# Mutating a minibinder against the universal stress protein UspA

The target was UspA, a universal stress protein from Clostridia. Its binding site combined the edge of a β-sheet with a neighboring helix.

Target sequence: MKILLAVDGSENSLRAAEQALKLARLNQEVQVTALYVGPSCYDLFPEPGVCAWIQQKELDKEIETRAAAALDKVKEIFQPAGVPLQTAVERGDSGKAICRLAEEKGFDLVIMGSRGHGDLANVFLGSVSHKVLHTCRLPVMIVK

Starting design, an 89-residue minibinder: HPKPKQYVVDFVQYKPNGEPDVYANLRSTDLEKALDLGELIVGLLAQEDPAIAAFLYEVEDDEKGIYYPLIYIDADGNLFLFPPSARRQ

A model of the two together, with the target as the first chain:
């Protein structure tokens, strides 16, 4: 069973990582890939007109820094258990990128938190989770 | 024609007072995949926690929270089918 674990470093996403670890620790046939999807230029730089001036190289470096921060937290969760973890980084619309990678690479299950960074605590589902549930054609587990 | 049916598997941990605590759910438009994954996941988690189970529902109206129970999966991997009358409640 191949699991795509979508994470952004938030507490909800780390609870999702712990759930994925539980499954993988209990069955060696479970393989986990942790995915970080970098925010759009507009999400990083919301001021009007700024994204037109951003060089791709600078955006790539910012995404690499954020990906490392989020994925290192997941590695810290998996490392004590000795469970193998693969990692991936994508860019763009988080919901579309999650579903596209899951389908193209033959994943069986997407695991993610109910909310991520920037979502209001009083909503049931964050914007990314909502998009994934409406876009993905494979099963999605939402961890509270 | 109507939208494809959706299925939800609620993963629950029973509290000491007997109340189920839903800590995760699985959503799919494929009943067989939802059931297969529900069984697999309960079977794995039950190795460490005998107080877990899962409930498989058909979604009638997600915005109103109207779900019809189809299958209960216990910690031993037994499947229990809900009768059609349970869907009227």
């Amino acid at each position: 069973m191949k699991i795509l674990l979508a994470v952004d470093g938030s507490e909800n996403s780390l609870r999702a990582a712990e759930q994925a670890l539980k499954l993988a620790r209990l069955n060696q046939e479970v393989q986990v890939t942790a995915l970080y999807v970098g925010p759009s230029c507009y999400d990083l730089f919301p001021e009007p007109g700024v994204c037109a001036w951003i060089q791709q190289k600078e955006l790539d470096k910012e995404i690499e820094t954020r990906a490392a921060a989020a994925l290192d937290k997941v590695k810290e969760i998996f490392q004590p258990a000795g469970v193998p973890l693969q990692t991936a980084v994508e860019r763009g619309d988080s919901g579309k990128a999650i579903c596209r990678l899951a389908e193209e690479k033959g994943f069986d299950l997407v695991i993610m938190g109910s909310r991520g960074h920037g979502d209001l605590a009083n909503v049931f589902l964050g914007s990314v989770s909502h998009k994934v549930l409406h876009t993905c054609r494979l099963p999605v587990m939402i961890v509270k | 024609h109507p939208k494809p049916k959706q299925y939800v598997v609620d993963f629950v941990q029973y509290k000491p007072n007997g109340e189920p605590d839903v800590y995760a759910n699985l959503r799919s438009t494929d009943l067989e995949k939802a059931l297969d994954l529900g069984e697999l996941i309960v079977g794995l988690l039950a190795q460490e926690d005998p107080a877990i189970a899962a409930f498989l529902y058909e979604v009638e109206d997600d915005e109103k929270g109207i779900y019809y129970p189809l299958i209960y999966i216990d910690a031993d991997g037994n499947l229990f089918l809900f009768p059609p009358s349970a869907r009227r409640q």

The structures described here were predicted by computer, and each outcome was calculated from the modelled interface rather than measured.

In the starting design, the binder's second strand paired with the target's last strand through backbone hydrogen bonds to V140, I142 and K144. The binder's first helix lay against target P139 and the target helix bearing K22, L23, R25 and L26. Each trial made one mutation in the incumbent, the best design so far, and was compared with it.

## Trial 1: A24V

Binder A24, on the second strand, packed against target V143. In short, A24V likely weakened binding. The variant could not be placed confidently on the target, so its contacts were unknown. Valine's two extra methyl groups may have crowded the paired strands. The starting design remained the incumbent.

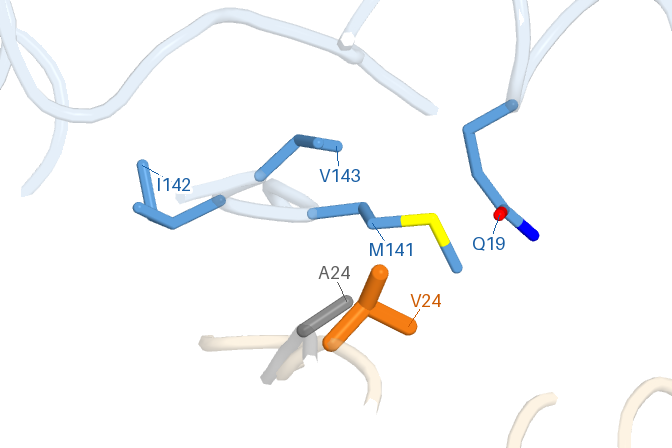
A24V near target Q19, M141, I142 and V143, with the old side chain gray, the new one orange and target residues blue. The close-ups each come from a single predicted structure, whose polar contacts are dashed; a bond that most other predictions lack is treated as absent in the text.

## Trial 2: Y23V

Binder Y23, also on the second strand, shared a backbone hydrogen bond with target K144. With Y23V, the binder was predicted to bind worse. No reliable pose emerged, and the mutation was dropped. Valine can form the same backbone bond, which suggested that the larger, aromatic side chain mattered.

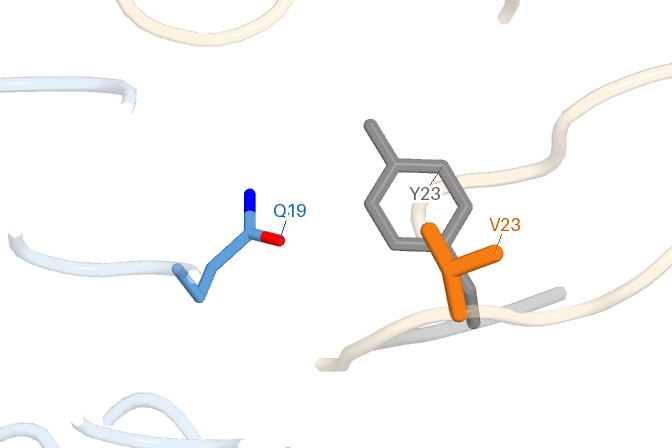
Y23V beside target Q19.

## Trial 3: E48K

Binder E48, on the first helix, formed a salt bridge with target R25 and rested against target L26. The predicted change in binding for E48K was a decrease. The model left the binder's position uncertain, but reversing the charge plausibly turned attraction to R25 into repulsion. Glutamate stayed.

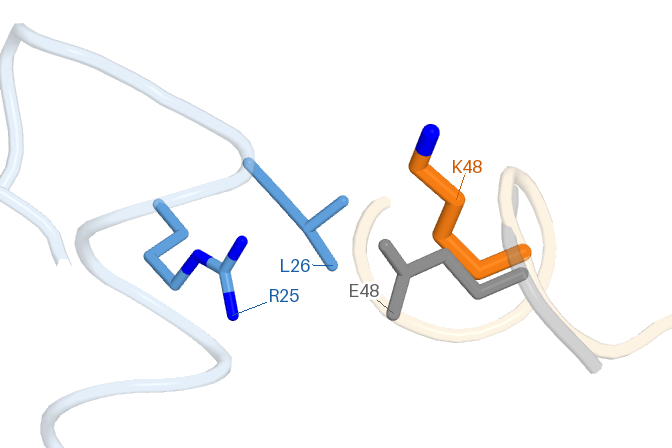
E48K beside target R25 and L26.

## Trial 4: Y23F

Y23F removed the hydroxyl from binder Y23, whose backbone bonded to target K144. The prediction suggested a more potent binder than the incumbent. F23 kept the backbone bond and added packing against target Q19, while binder A24 gained contact with target M141. The less polar ring may have settled more closely against the target. Y23F was carried forward.

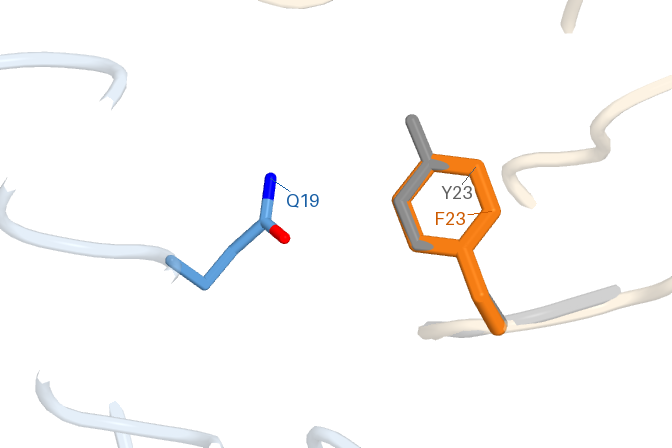
Y23F beside target Q19.

## Trial 5: E48D

E48D shortened the binder side chain that met target R25 and L26, preserving its charge. In brief, binding was likely far worse. The complex was too uncertain to yield contacts. Aspartate is one methylene shorter than glutamate and perhaps could not reach the arginine. The Y23F design remained the incumbent.

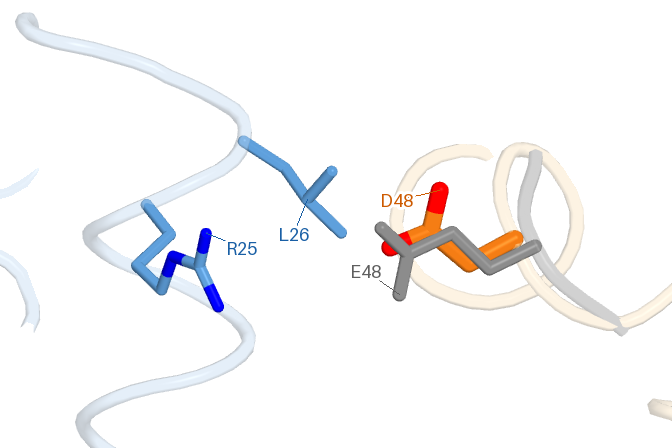
E48D with target R25 and L26.

## Trial 6: E48F

E48F put an aromatic ring in place of the same binder glutamate, the partner of target R25 and L26. With this mutation, the binder was expected to bind much more weakly. No dependable arrangement was found, and the variant was set aside. Phenylalanine can pack against leucine, but that presumably could not make up for a lost salt bridge.

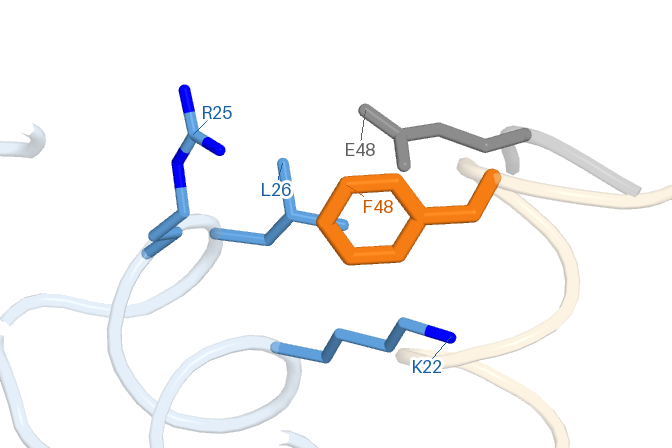
E48F with target K22, R25 and L26.

## Trial 7: K33V

Binder K33, on the first helix, lay against target P139. For K33V, computed binding decreased. Valine still touched P139, so the contacts did not explain the loss. One possibility was that valine, which branches at its β-carbon, suited the helix less well. Lysine was retained.

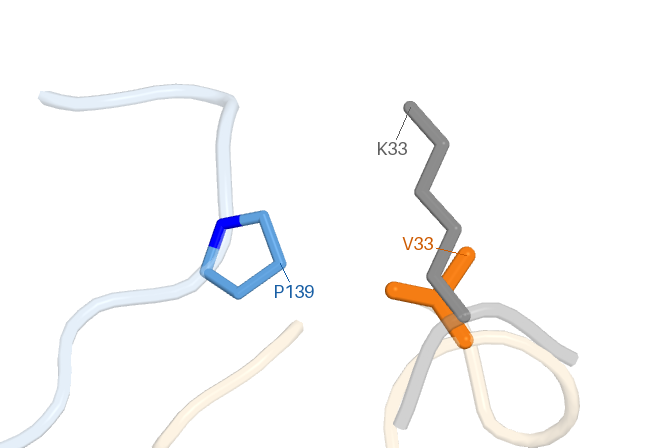
K33V beside target P139.

## Trial 8: F23E

Binder F23 packed against target Q19 and bonded to the backbone of target K144. F23E was predicted to render the binder less potent than the incumbent. Its placement was unresolved, and phenylalanine stayed. Together with the valine result, this suggested that the position preferred an aromatic ring to a smaller or charged side chain.

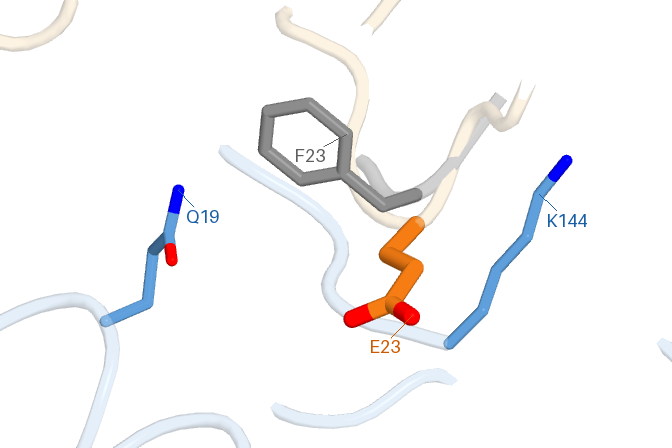
F23E with target Q19 and K144.

## Trial 9: I41M

Binder I41, on the first helix, contacted target L23. Put briefly, I41M likely made binding far worse. The model offered no trustworthy pose, and the mutation was discarded. Both residues are hydrophobic, so the loss may have reflected shape, with long, flexible methionine fitting less well than compact isoleucine.

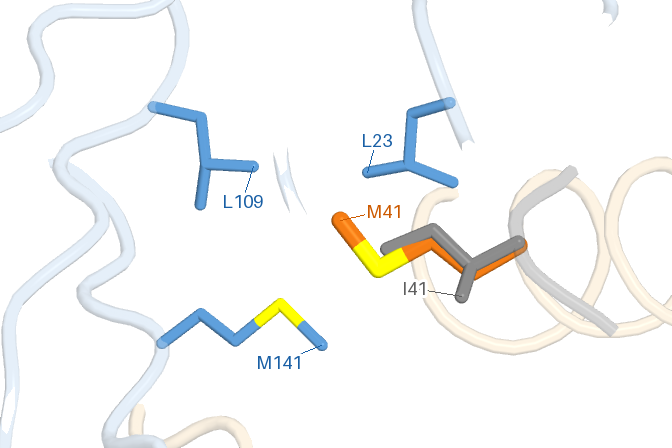
I41M with target L23, L109 and M141.

## Trial 10: A24V

A24V was tried again in the Y23F design, where binder A24 touched both target M141 and V143. With valine here, the binder was predicted to bind far worse. Again its contacts could not be established. The larger penalty was consistent with a snugger fit around alanine in this incumbent, which was kept.

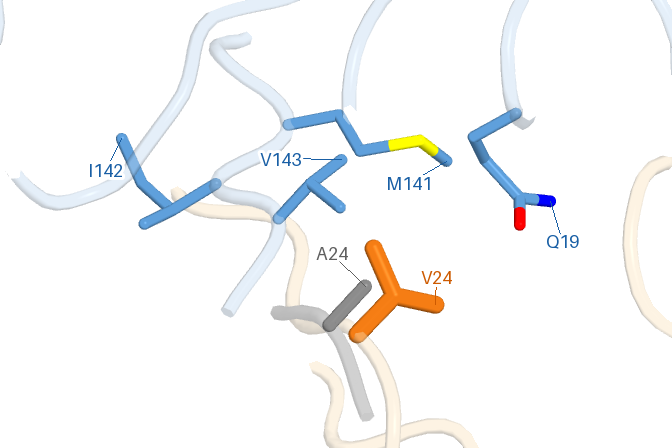
A24V with target Q19, M141, I142 and V143.

## Trial 11: L44I

Binder L44, on the first helix, packed against target L26 and N27. The computed change in binding for L44I was an increase. I44 kept both contacts and also reached target L23. Elsewhere, binder Q47 gained a hydrogen bond to the backbone of target L26, and binder L26 exchanged contact with target M141 for target L109. Moving the side chain's branch nearer the backbone may have seated the helix better. L44I joined Y23F in the incumbent.

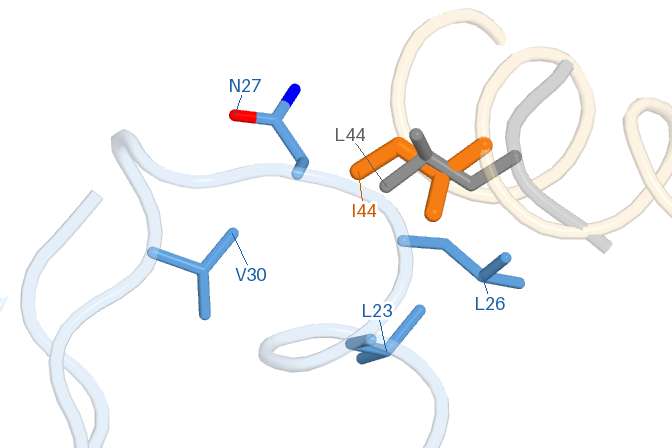
L44I with target L23, L26, N27 and V30.

## Trial 12: E48D

E48D was repeated in the new incumbent, where binder E48 still paired with target R25 and touched target L26. In short, binding was likely worse. This time contacts could be read: D48 kept the packing against L26 but lost the salt bridge. That supported the inference that the charge needed glutamate's reach, and E48 was retained.

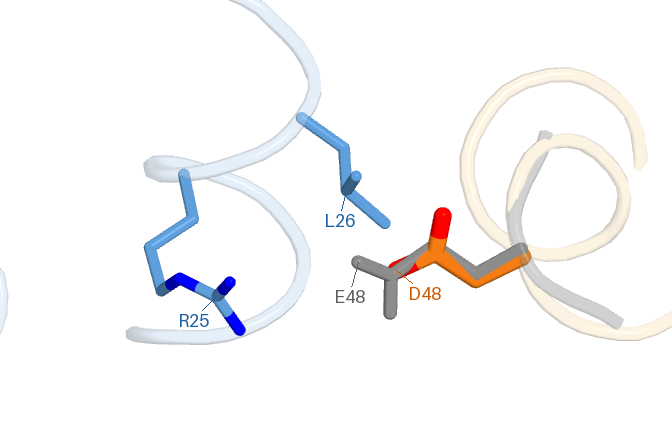
E48D beside target R25 and L26.

## Trial 13: L26K

Binder L26, on the second strand, rested against target L109 and P139. With L26K, the binder was expected to bind much less well. The variant had no convincing pose of its own and was dropped. Lysine probably brought a charge into a nonpolar patch, where shedding its surrounding water would be costly.

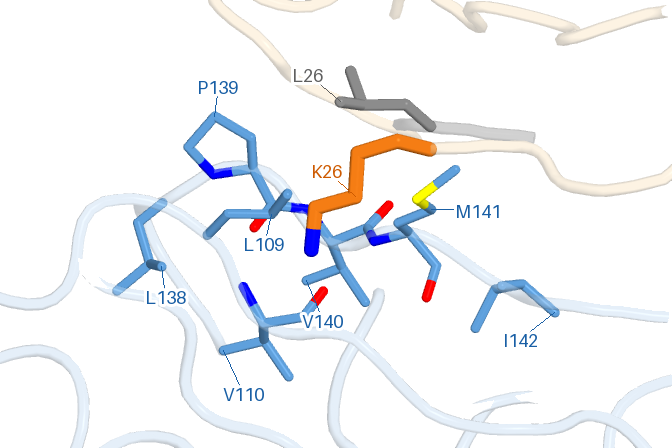
L26K, laid onto the earlier design's pose, with target residues including L109, P139 and M141.

## Trial 14: R27H

Binder R27, on the second strand, touched target L133 and shared a backbone hydrogen bond with target V140. For R27H, predicted binding increased. H27 preserved both interactions, while binder L26 switched from target L109 back to M141. These similar contacts did not clearly explain the gain, although a compact, mostly neutral ring may have suited L133 better than charged arginine. R27H was carried forward.

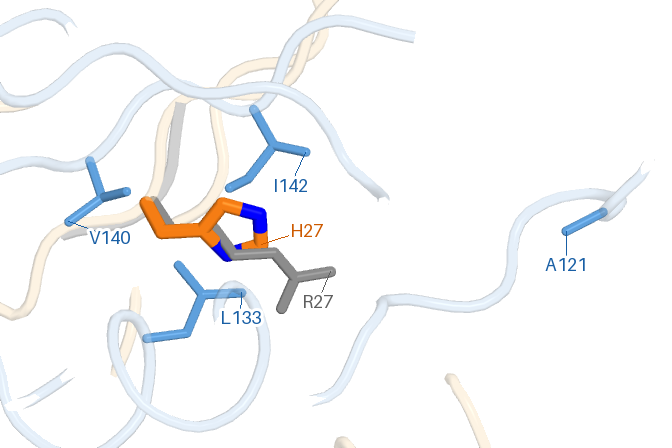
R27H with target A121, L133, V140 and I142.

## Trial 15: A24G

A24G removed the methyl group with which binder A24 met target M141 and V143. The prediction pointed to a far less potent binder than the incumbent. Glycine only grazed target I142, V143 and K144. Lost packing and a more flexible strand probably both contributed. Alanine, intermediate in size between glycine and valine, stayed.

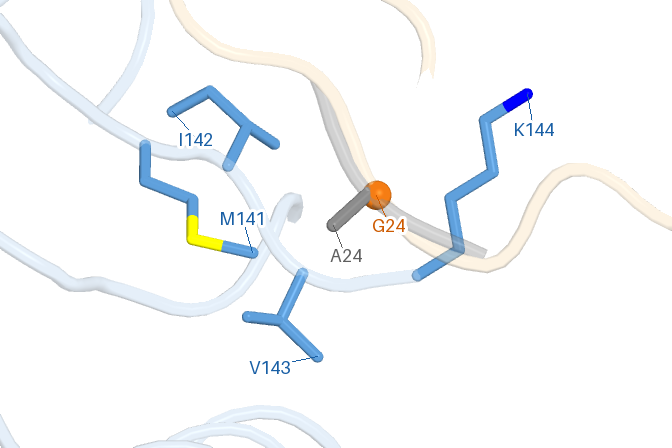
A24G with target M141, I142, V143 and K144.

## Trial 16: F11V

Binder F11 reached from the first strand to target M141. In brief, F11V likely weakened binding greatly. Valine made no consistent contact with the target, presumably because it was too short to span the gap the ring had filled. The incumbent was unchanged.

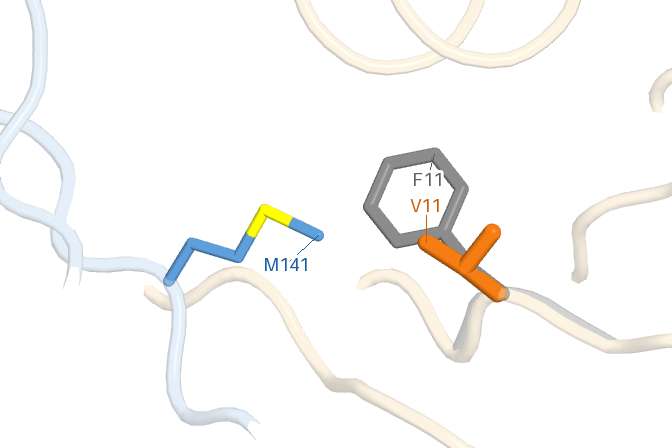
F11V beside target M141.

## The final design: Y23F, R27H and L44I

The best design overall carried Y23F, R27H and L44I. Its interface was modelled with confidence, and it was predicted to bind far better than the start.

Final sequence: HPKPKQYVVDFVQYKPNGEPDVFANLHSTDLEKALDLGELIVGILAQEDPAIAAFLYEVEDDEKGIYYPLIYIDADGNLFLFPPSARRQ

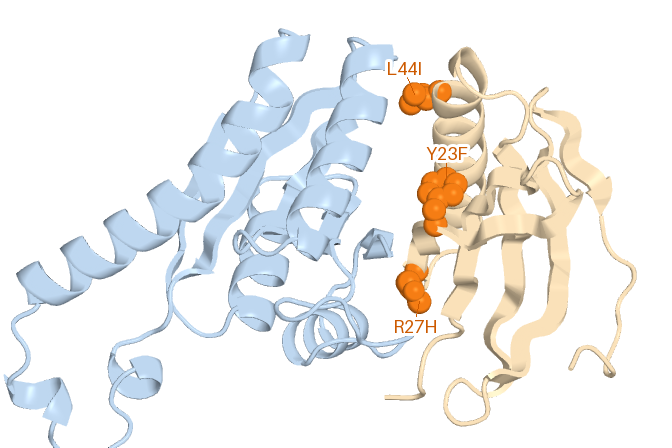
The whole final complex, with the target pale blue, the binder pale orange and the side chains changed by Y23F, R27H and L44I as orange spheres.

## What UspA wants from a binder

The predictions favored a binder that extended the target's sheet, with the backbones of binder residues 23, 25 and 27 bonding to target K144, I142 and V140. Along that strand, they preferred phenylalanine at 23 against target Q19, alanine at 24 against target M141 and V143, nonpolar leucine at 26 against target P139 and M141, and histidine at 27 against target L133. The large ring of binder F11 also covered M141.

On the binder's helix, they favored isoleucine at 41 and 44, both against target L23, and lysine over valine at 33. At 48 they preferred glutamate, which had both the charge and the length to pair with target R25.

The predictions argued against enlarging or removing the methyl group at binder position 24, giving up the rings at 11 and 23, placing lysine at 26 or methionine at 41, and shortening, neutralizing or reversing the acid at 48.